A tyrosine on a short helix, with exposed backbone beside it and a row of strands nearby, marks the site considered here on a lipocalin-like domain-containing protein from Bacteroidota. Its partner is a 69-residue minibinder. All structures and binding outcomes described here are computed predictions, not measurements.

Target: MSNSLVGQWRADVNDNSTMNLYGDIIMEFQPNGNLIYTVFEEGNKSIIYLNYEIVDNYLITDQPSEPKKEITAFRLVDSTLELNYDGNKSVFIRIK

Starting binder: QNLQPGQTVEELERVLREGLPGDYPSVEAKARAHVAWFEANPGLASPRDARLARYSRKYLRLLAEERAQ

In silico complex, binder last:
């Protein structure tokens, strides 16, 4: 069974803190533990491939090519994913 | 936390000075180098690299605007 984060989530462009920390991005959480992190800036698209896992309310992400674990607290409310990275709160909206 | 810059030239400069690698003569030079690296190497970038590239571009834009006044 897949986890509750499976799907695609776009940064809420109306949330200043989200745009400051993340910018215009899409996160796709796949059931297999892959996280596809797509960045849109100035007409460009960059795709970053990560691994993820969930422990309680914590999202743990890591880069396969250069391991550097990051821990982000999360909270799901309907179609909204709230992230809290080191006290910085961000808002993402489910698009899939 | 270096992930909490304001959006002034001074705040971006602090974040970039602390966050960007390399021994360059100025934060402006560091920022230009990082943007060039990120644009040339999208397959090697991390989310942090993308964020610092975004901050670098804004910093350079604000510096240019300041100098044009």
């Amino acid at each position: 069974m897949s986890n509750s984060l499976v799907g695609q989530w776009r940064a809420d462009v109306n949330d200043n803190s989200t745009m400051n920390l993340y910018g215009d991005i899409i996160m796709e959480f796949q059931p297999n533990g892959n996280l596809i992190y797509t960045v849109f800036e100035e007409g460009n698209k960059s795709i970053i491939y990560l691994n993820y896992e969930i422990v309680d309310n914590y999202l743990i992400t890591d880069q396969p090519s250069e391991p550097k674990k990051e821990i982000t607290a999360f909270r799901l409310v309907d179609s909204t994913l709230e992230l809290n990275y080191d006290g910085n709160k961000s808002v993402f909206i489910r698009i899939k | 936390q270096n992930l909490q810059p304001g959006q002034t030239v001074e705040e971006l400069e602090r974040v970039l000075r602390e966050g960007l690698p390399g021994d360059y003569p100025s934060v402006e030079a560091k920022a230009r180098a990082h943007v060039a690296w990120f644009e040339a190497n999208p397959g090697l970038a991390s989310p942090r690299d993308a964020r610092l590239a975004r901050y670098s571009r804004k910093y350079l834009r604000l510096l240019a605007e300041e100098r044009a006044q």

That tyrosine is the target's Tyr22. At the start, the binder's third helix lays Arg54 against it, Arg51 against target Leu21, and Pro47 against target Tyr37, Ile48 and Leu50. Each variant mutates the working design, the best binder so far, and is compared with it.

Arg54Ile makes the modelled interaction much weaker. The arginine hydrogen-bonds to the target backbone at Asn20, Leu21 and Tyr22 and lies against Gly23 and Glu41. Isoleucine's side chain cannot donate hydrogen bonds, which probably explains why the variant has no reliable placement. Arg54 stays.

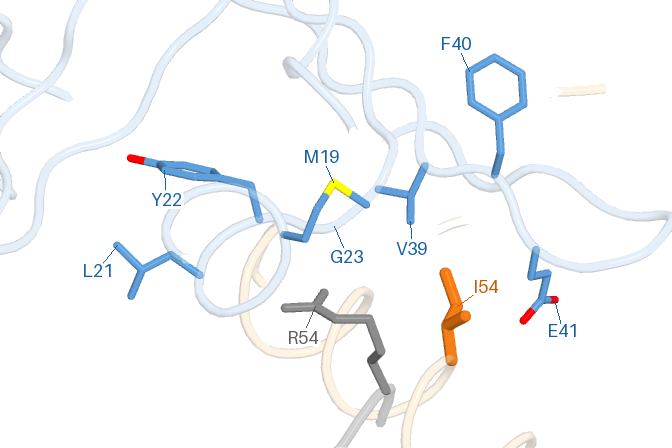
Arg54Ile near target Leu21, Tyr22 and Glu41, with the old side chain gray, the new one orange and target residues blue. The close-ups each come from a single predicted structure, whose polar contacts are dashed; the text counts only contacts that most of the models share.

With Asn2Arg/Pro42Ala, the modelled interaction gets stronger. Loop position 2 makes no steady contact in either form. In the second helix, Pro42 only grazes target Ile47, whereas alanine rests on Ser46. Binder Phe38 also gains contact with target Ile48, binder Ser46 meets target Gln63, and binder Leu44 forms a backbone hydrogen bond to target Ser65, although binder Pro47 leaves target Ile48. Removing proline may let the helix settle, but neither mutation is tested alone. Both are carried forward.

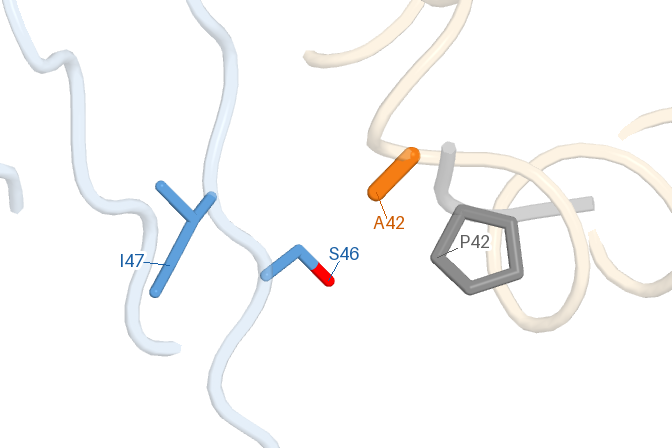
Pro42Ala beside target Ser46 and Ile47.

Pro5Ser/Arg51Phe greatly weakens the modelled interaction and is dropped. Binder Pro5 only brushes target Asn20, while Arg51 leans on target Leu21. No dependable complex emerges, perhaps because a rigid ring fits poorly where arginine can bend, or because serine loosens the loop.

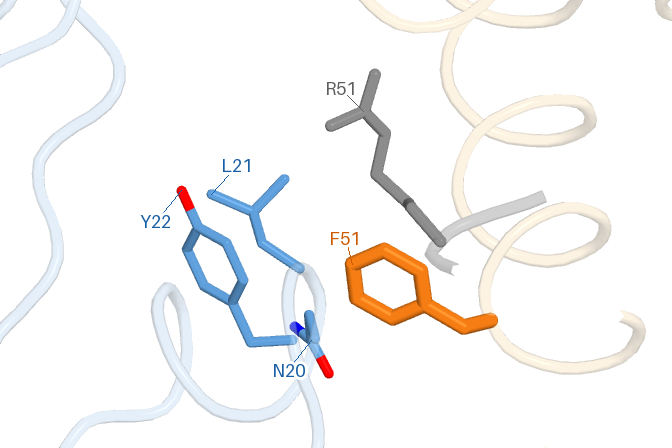
Arg51Phe beside target Asn20, Leu21 and Tyr22.

Pro5Ser/Ala50Met gives a weaker modelled interaction. Serine brushes target Asn20 just as proline does. Methionine, replacing a third-helix alanine that scarcely reaches the target, presses against its Tyr22, Tyr37, Val39 and Ile48. Added contact need not help: the bulk may crowd the interface, or the loop may miss its proline. Neither mutation is kept.

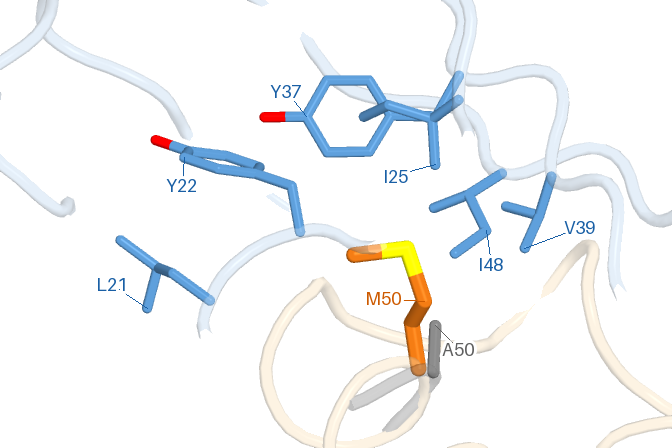
Ala50Met among target Tyr22, Tyr37, Val39 and Ile48.

Glu39Arg/Arg54His strengthens the modelled interaction. In the second helix, Glu39 hardly reaches target Asn44; arginine lies against it and forms a salt bridge with target Glu41, plausibly a better match of charges. His54 keeps hydrogen bonds to the target backbone at Met19 and Asn20, giving up those at Leu21 and Tyr22. The binder shifts: its Arg2 pairs with target Asp86, its Phe38 reaches target Val39, and its Tyr55 loses a hydrogen bond to the backbone of target Asn20. The credit cannot be divided, and both mutations join the working design.

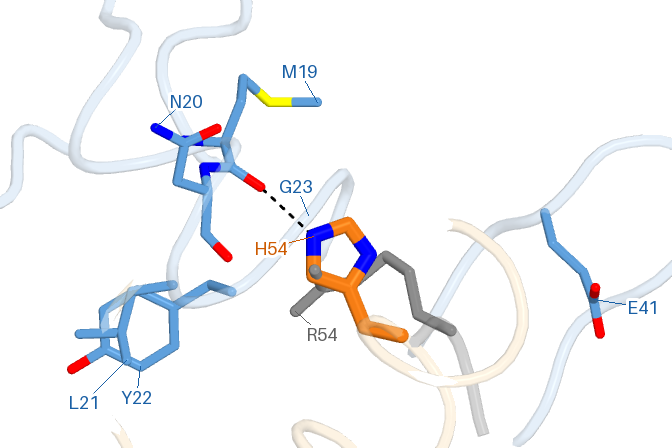
Arg54His alongside target Met19 through Gly23 and Glu41.

The modelled interaction becomes far weaker with Ala50Ser/Arg51Asp, which is discarded. By now binder Arg51 lies against target Leu21 and Tyr22, hydrogen-bonds to Tyr85 and forms a salt bridge with Glu70. Aspartate is shorter and would likely repel that glutamate, while serine adds polarity near hydrophobic target residues. No convincing complex results.

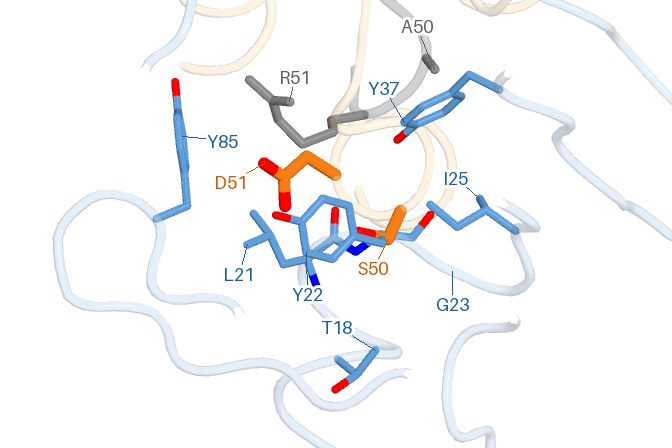
Ala50Ser/Arg51Asp laid onto the earlier design's pose, near target Leu21, Tyr22, Tyr37 and Tyr85.

Leu3Lys/Phe38Val sharply weakens the modelled interaction and is set aside. From the second helix, Phe38 spans target Val39, Ser46 and Ile48; the smaller valine holds none of them. Position 3 loses only a glancing contact with target Asn88, so the missing ring is the likelier cause. The salt bridge from binder Arg2 to target Asp86 also disappears, as does packing between binder Arg39 and target Asn44.

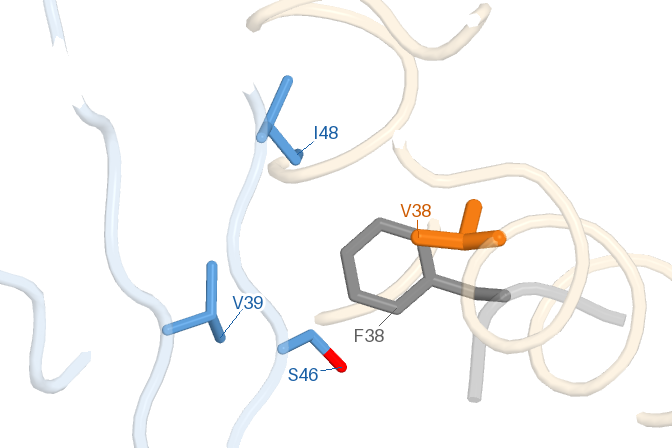
Phe38Val facing target Val39, Ser46 and Ile48.

Phe38Glu/Ala50Val leaves the modelled interaction much weaker, with no trustworthy placement. Glutamate would bring charge to the greasy patch at target Val39 and Ile48, and branched valine may crowd the same surface. The working design stands.

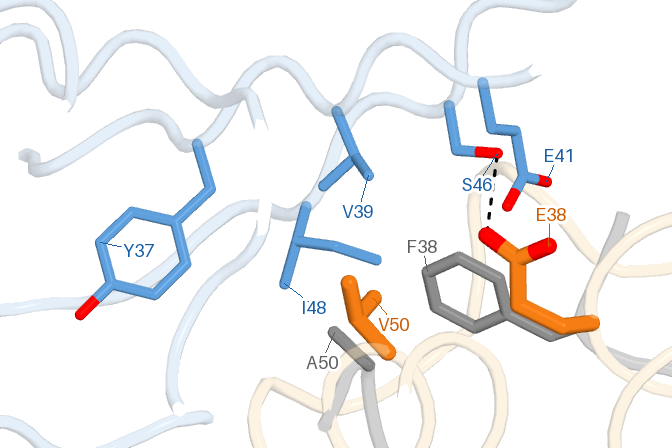
Phe38Glu/Ala50Val near target Tyr37, Val39, Ser46 and Ile48.

After Leu44Gln, the modelled interaction is essentially unchanged. Leucine in the second helix skims target Gln63, and glutamine merely skims Gln63, Ser65 and Glu66, suggesting that this side chain is peripheral. Leucine is retained.

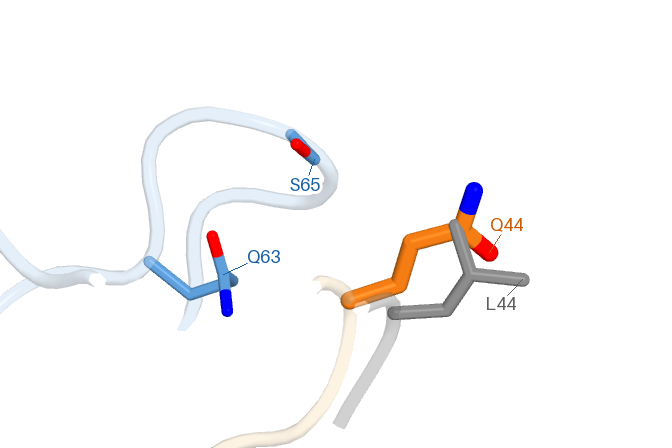
Leu44Gln beside target Gln63 and Ser65.

Ala42Leu/Tyr55Phe produces a far weaker modelled interaction and is not kept. Binder Ala42 sits against target Ser46, where leucine may lack room. Binder Tyr55 lightly touches target Asn20 and Leu21, and phenylalanine removes its hydroxyl. Without a credible complex, either mutation could be responsible.

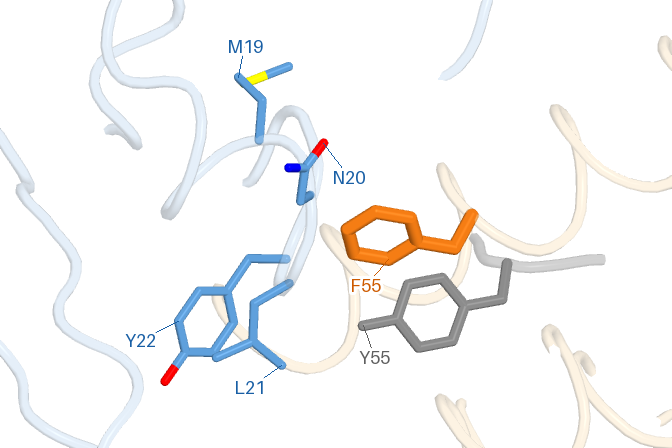
Tyr55Phe laid onto the earlier design's pose, near target Met19 through Tyr22.

With His54Arg/Tyr55Phe, the modelled interaction weakens greatly. Histidine's hydrogen bonds to the backbone of target Met19 and Asn20 give way to an uncertain placement. Arginine served here earlier, so either it suits the shifted binder less well or the neighbouring hydroxyl matters. Both mutations are dropped.

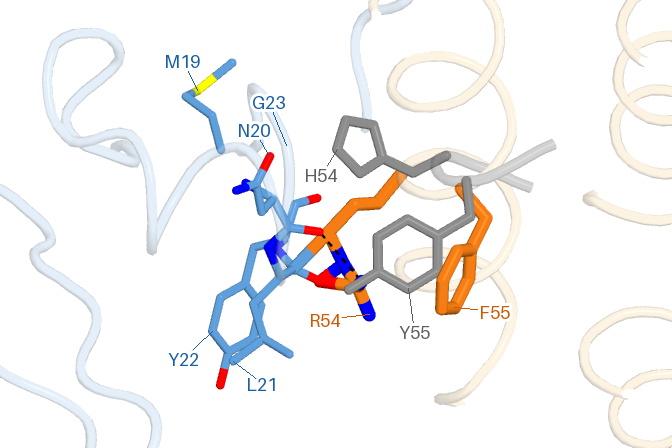
His54Arg/Tyr55Phe alongside target Met19 through Gly23.

Phe38Leu/Ala50Gln makes the modelled interaction much weaker, and the binder cannot be placed reliably. Leucine may cover target Val39 and Ile48 less fully than a ring, while glutamine puts a longer, polar group where alanine just reaches target Tyr37, Val39 and Ile48. Neither is adopted.

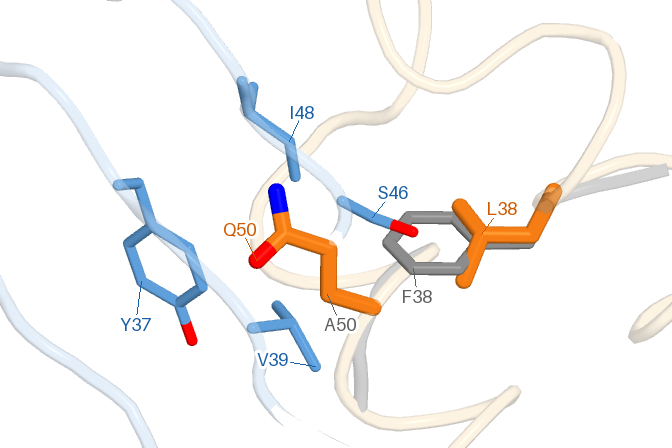
Phe38Leu/Ala50Gln laid onto the earlier design's pose, near target Tyr37, Val39, Ser46 and Ile48.

His54Asn makes the modelled interaction stronger. Asparagine keeps the hydrogen bonds to the backbone of target Met19 and Asn20, adds another at Leu21, and still rests against Tyr22. Its compact amide appears well matched to the exposed backbone of this helix. Here the gain belongs to a single mutation, which enters the working design.

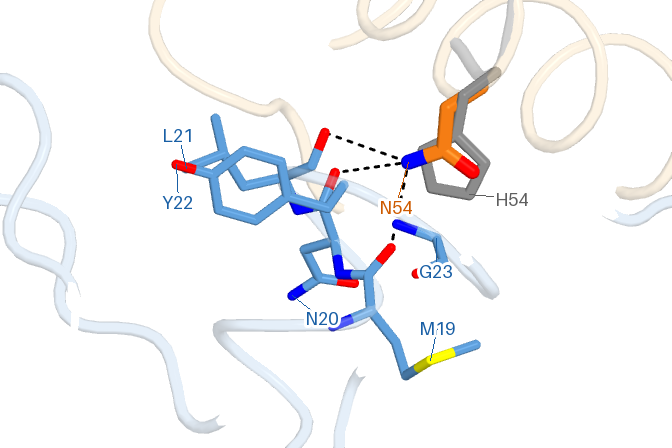
His54Asn alongside target Met19 through Gly23.

Arg39Ser/Arg51Gln yields a far weaker modelled interaction, with no dependable complex. The neutral replacements cannot form the arginines' salt bridges to target Glu41 and Glu70, respectively, and probably lose packing as well. Both arginines stay.

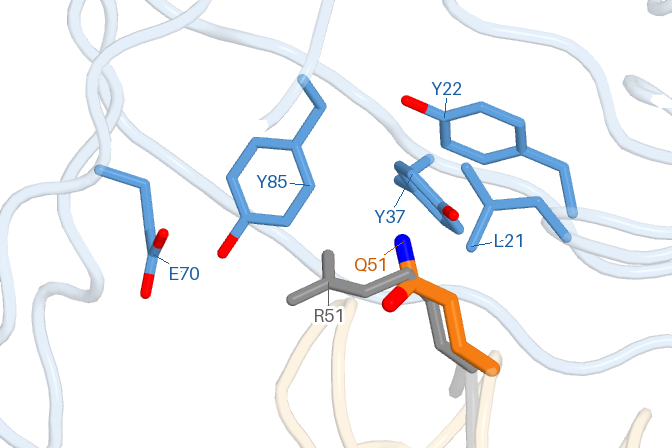
Arg51Gln among target Leu21, Tyr22, Glu70 and Tyr85.

For Ala42Met/Tyr55Phe, the modelled interaction is much weaker. Methionine still meets target Ser46, and phenylalanine rests on target Leu21 as the tyrosine now does. Only the packing of binder Ala50 against target Tyr37 is lost, so the contacts do not explain so large a drop. The variant is discarded.

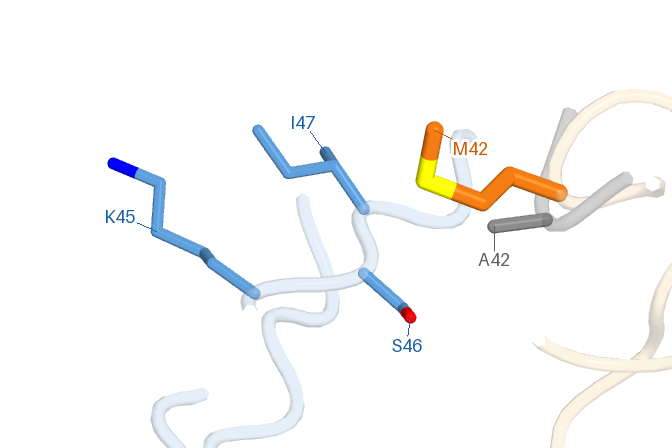
Ala42Met beside target Lys45, Ser46 and Ile47.

Gln7Lys/Asn54Asp severely weakens the modelled interaction, leaving the placement uncertain. Binder Gln7 only grazes target Asn20, which makes position 54 the likelier cause. Aspartate has asparagine's shape but cannot donate hydrogen bonds, and its charge would sit poorly against backbone carbonyls. The working design is unchanged.

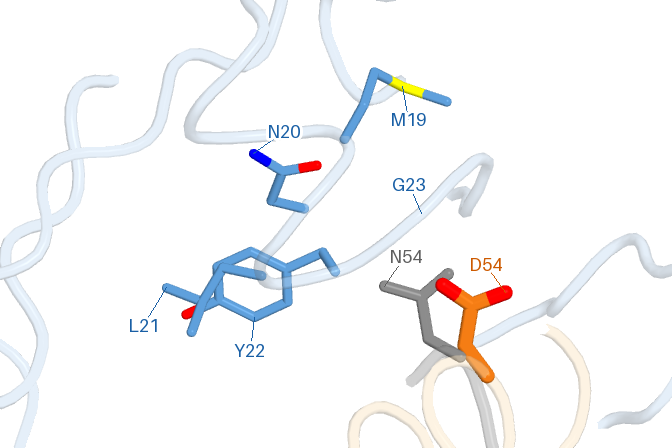
Asn54Asp alongside target Met19 through Gly23.

The modelled interaction gets weaker with Gln7Thr/Arg39Asn, which is not kept. Threonine loses the faint contact with target Asn20. Asparagine only skims target Asn44 and Ser46, and the salt bridge to Glu41 goes, along with that between binder Arg2 and target Asp86. These lost charge pairs plausibly explain the decline.

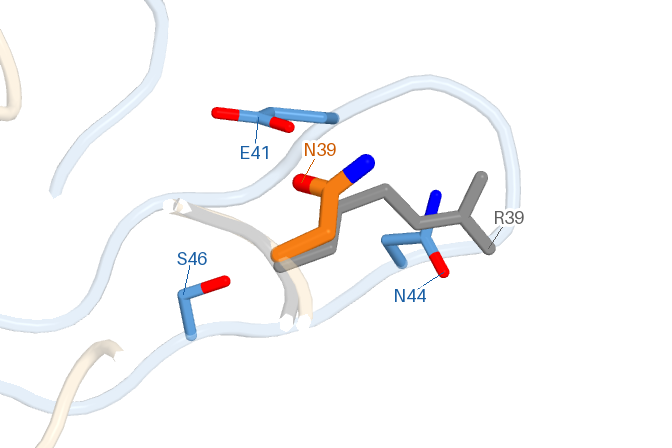
Arg39Asn near target Glu41, Asn44 and Ser46.

Arg39Ser/Lys58Leu weakens the modelled interaction and is set aside. Serine hydrogen-bonds to target Asn44 but forfeits the Glu41 salt bridge, while leucine, in the third helix, loses lysine's hydrogen bond to target Asn20. Binder Asn54 also releases the backbone of target Leu21. New contacts from binder Ser46 and Tyr55, to target Gln63 and Asn20 respectively, apparently do not compensate.

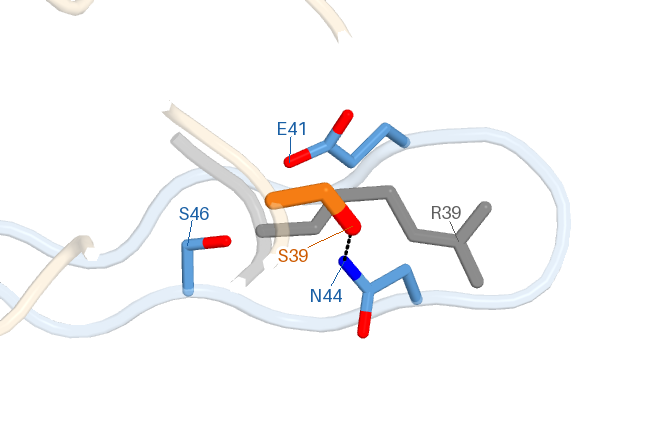
Arg39Ser near target Glu41, Asn44 and Ser46.

Tyr55Phe/Arg57Lys gives a much weaker modelled interaction, without a reliable complex, and is dropped. Binder Tyr55 rests on target Leu21 and binder Arg57 on target Glu41, contacts that hardly explain such a response to conservative mutations. Every variant containing Tyr55Phe fares badly, which casts suspicion on losing the hydroxyl, but that mutation never appears alone.

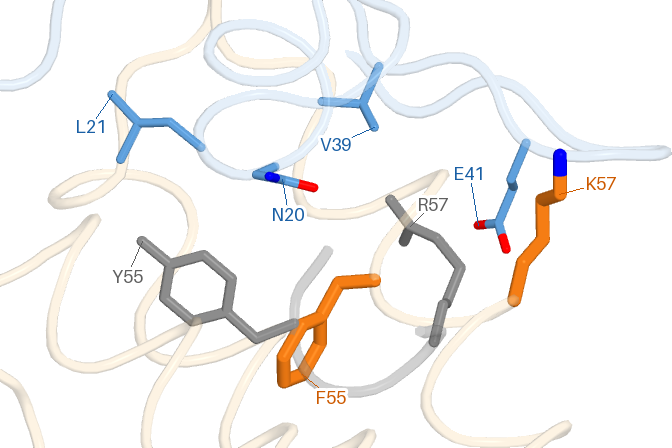
Tyr55Phe/Arg57Lys laid onto the earlier design's pose, near target Asn20, Leu21, Val39 and Glu41.

The best design overall carries Asn2Arg/Glu39Arg/Pro42Ala/Arg54Asn. Its interface is confidently predicted, and its modelled interaction is far stronger than that of the starting binder.

Final binder: QRLQPGQTVEELERVLREGLPGDYPSVEAKARAHVAWFRANAGLASPRDARLANYSRKYLRLLAEERAQ

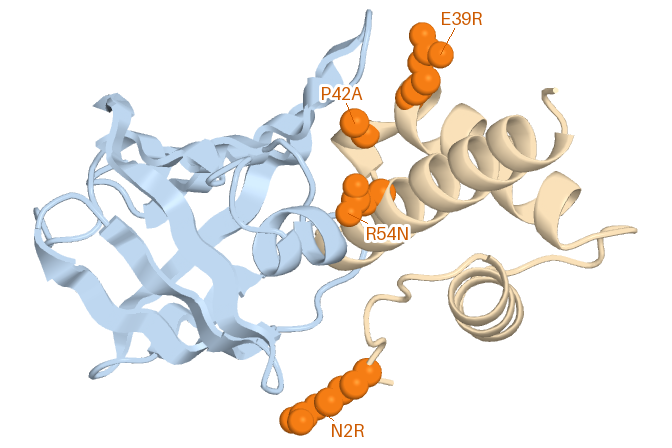
The final complex, with the target pale blue, the binder pale orange and side chains that differ from the start as orange spheres.

Against this target, the predictions favor a compact, neutral hydrogen-bond donor at binder position 54, with asparagine the best tried, facing the backbone of target Met19 to Leu21. They also favor phenylalanine at 38 over target Val39 and Ile48, and arginines at 39 and 51 opposite target Glu41 and Glu70, though this evidence comes from paired mutations. More tentatively, they favor alanines at 42 and 50, tyrosine at 55, and arginine at 2 beside target Asp86; position 44 tolerates leucine or glutamine. They disfavor acidic residues at 38, 51 and 54, a purely hydrophobic side chain at 54, a smaller one at 38, and added bulk where the binder's alanines approach the target's strands.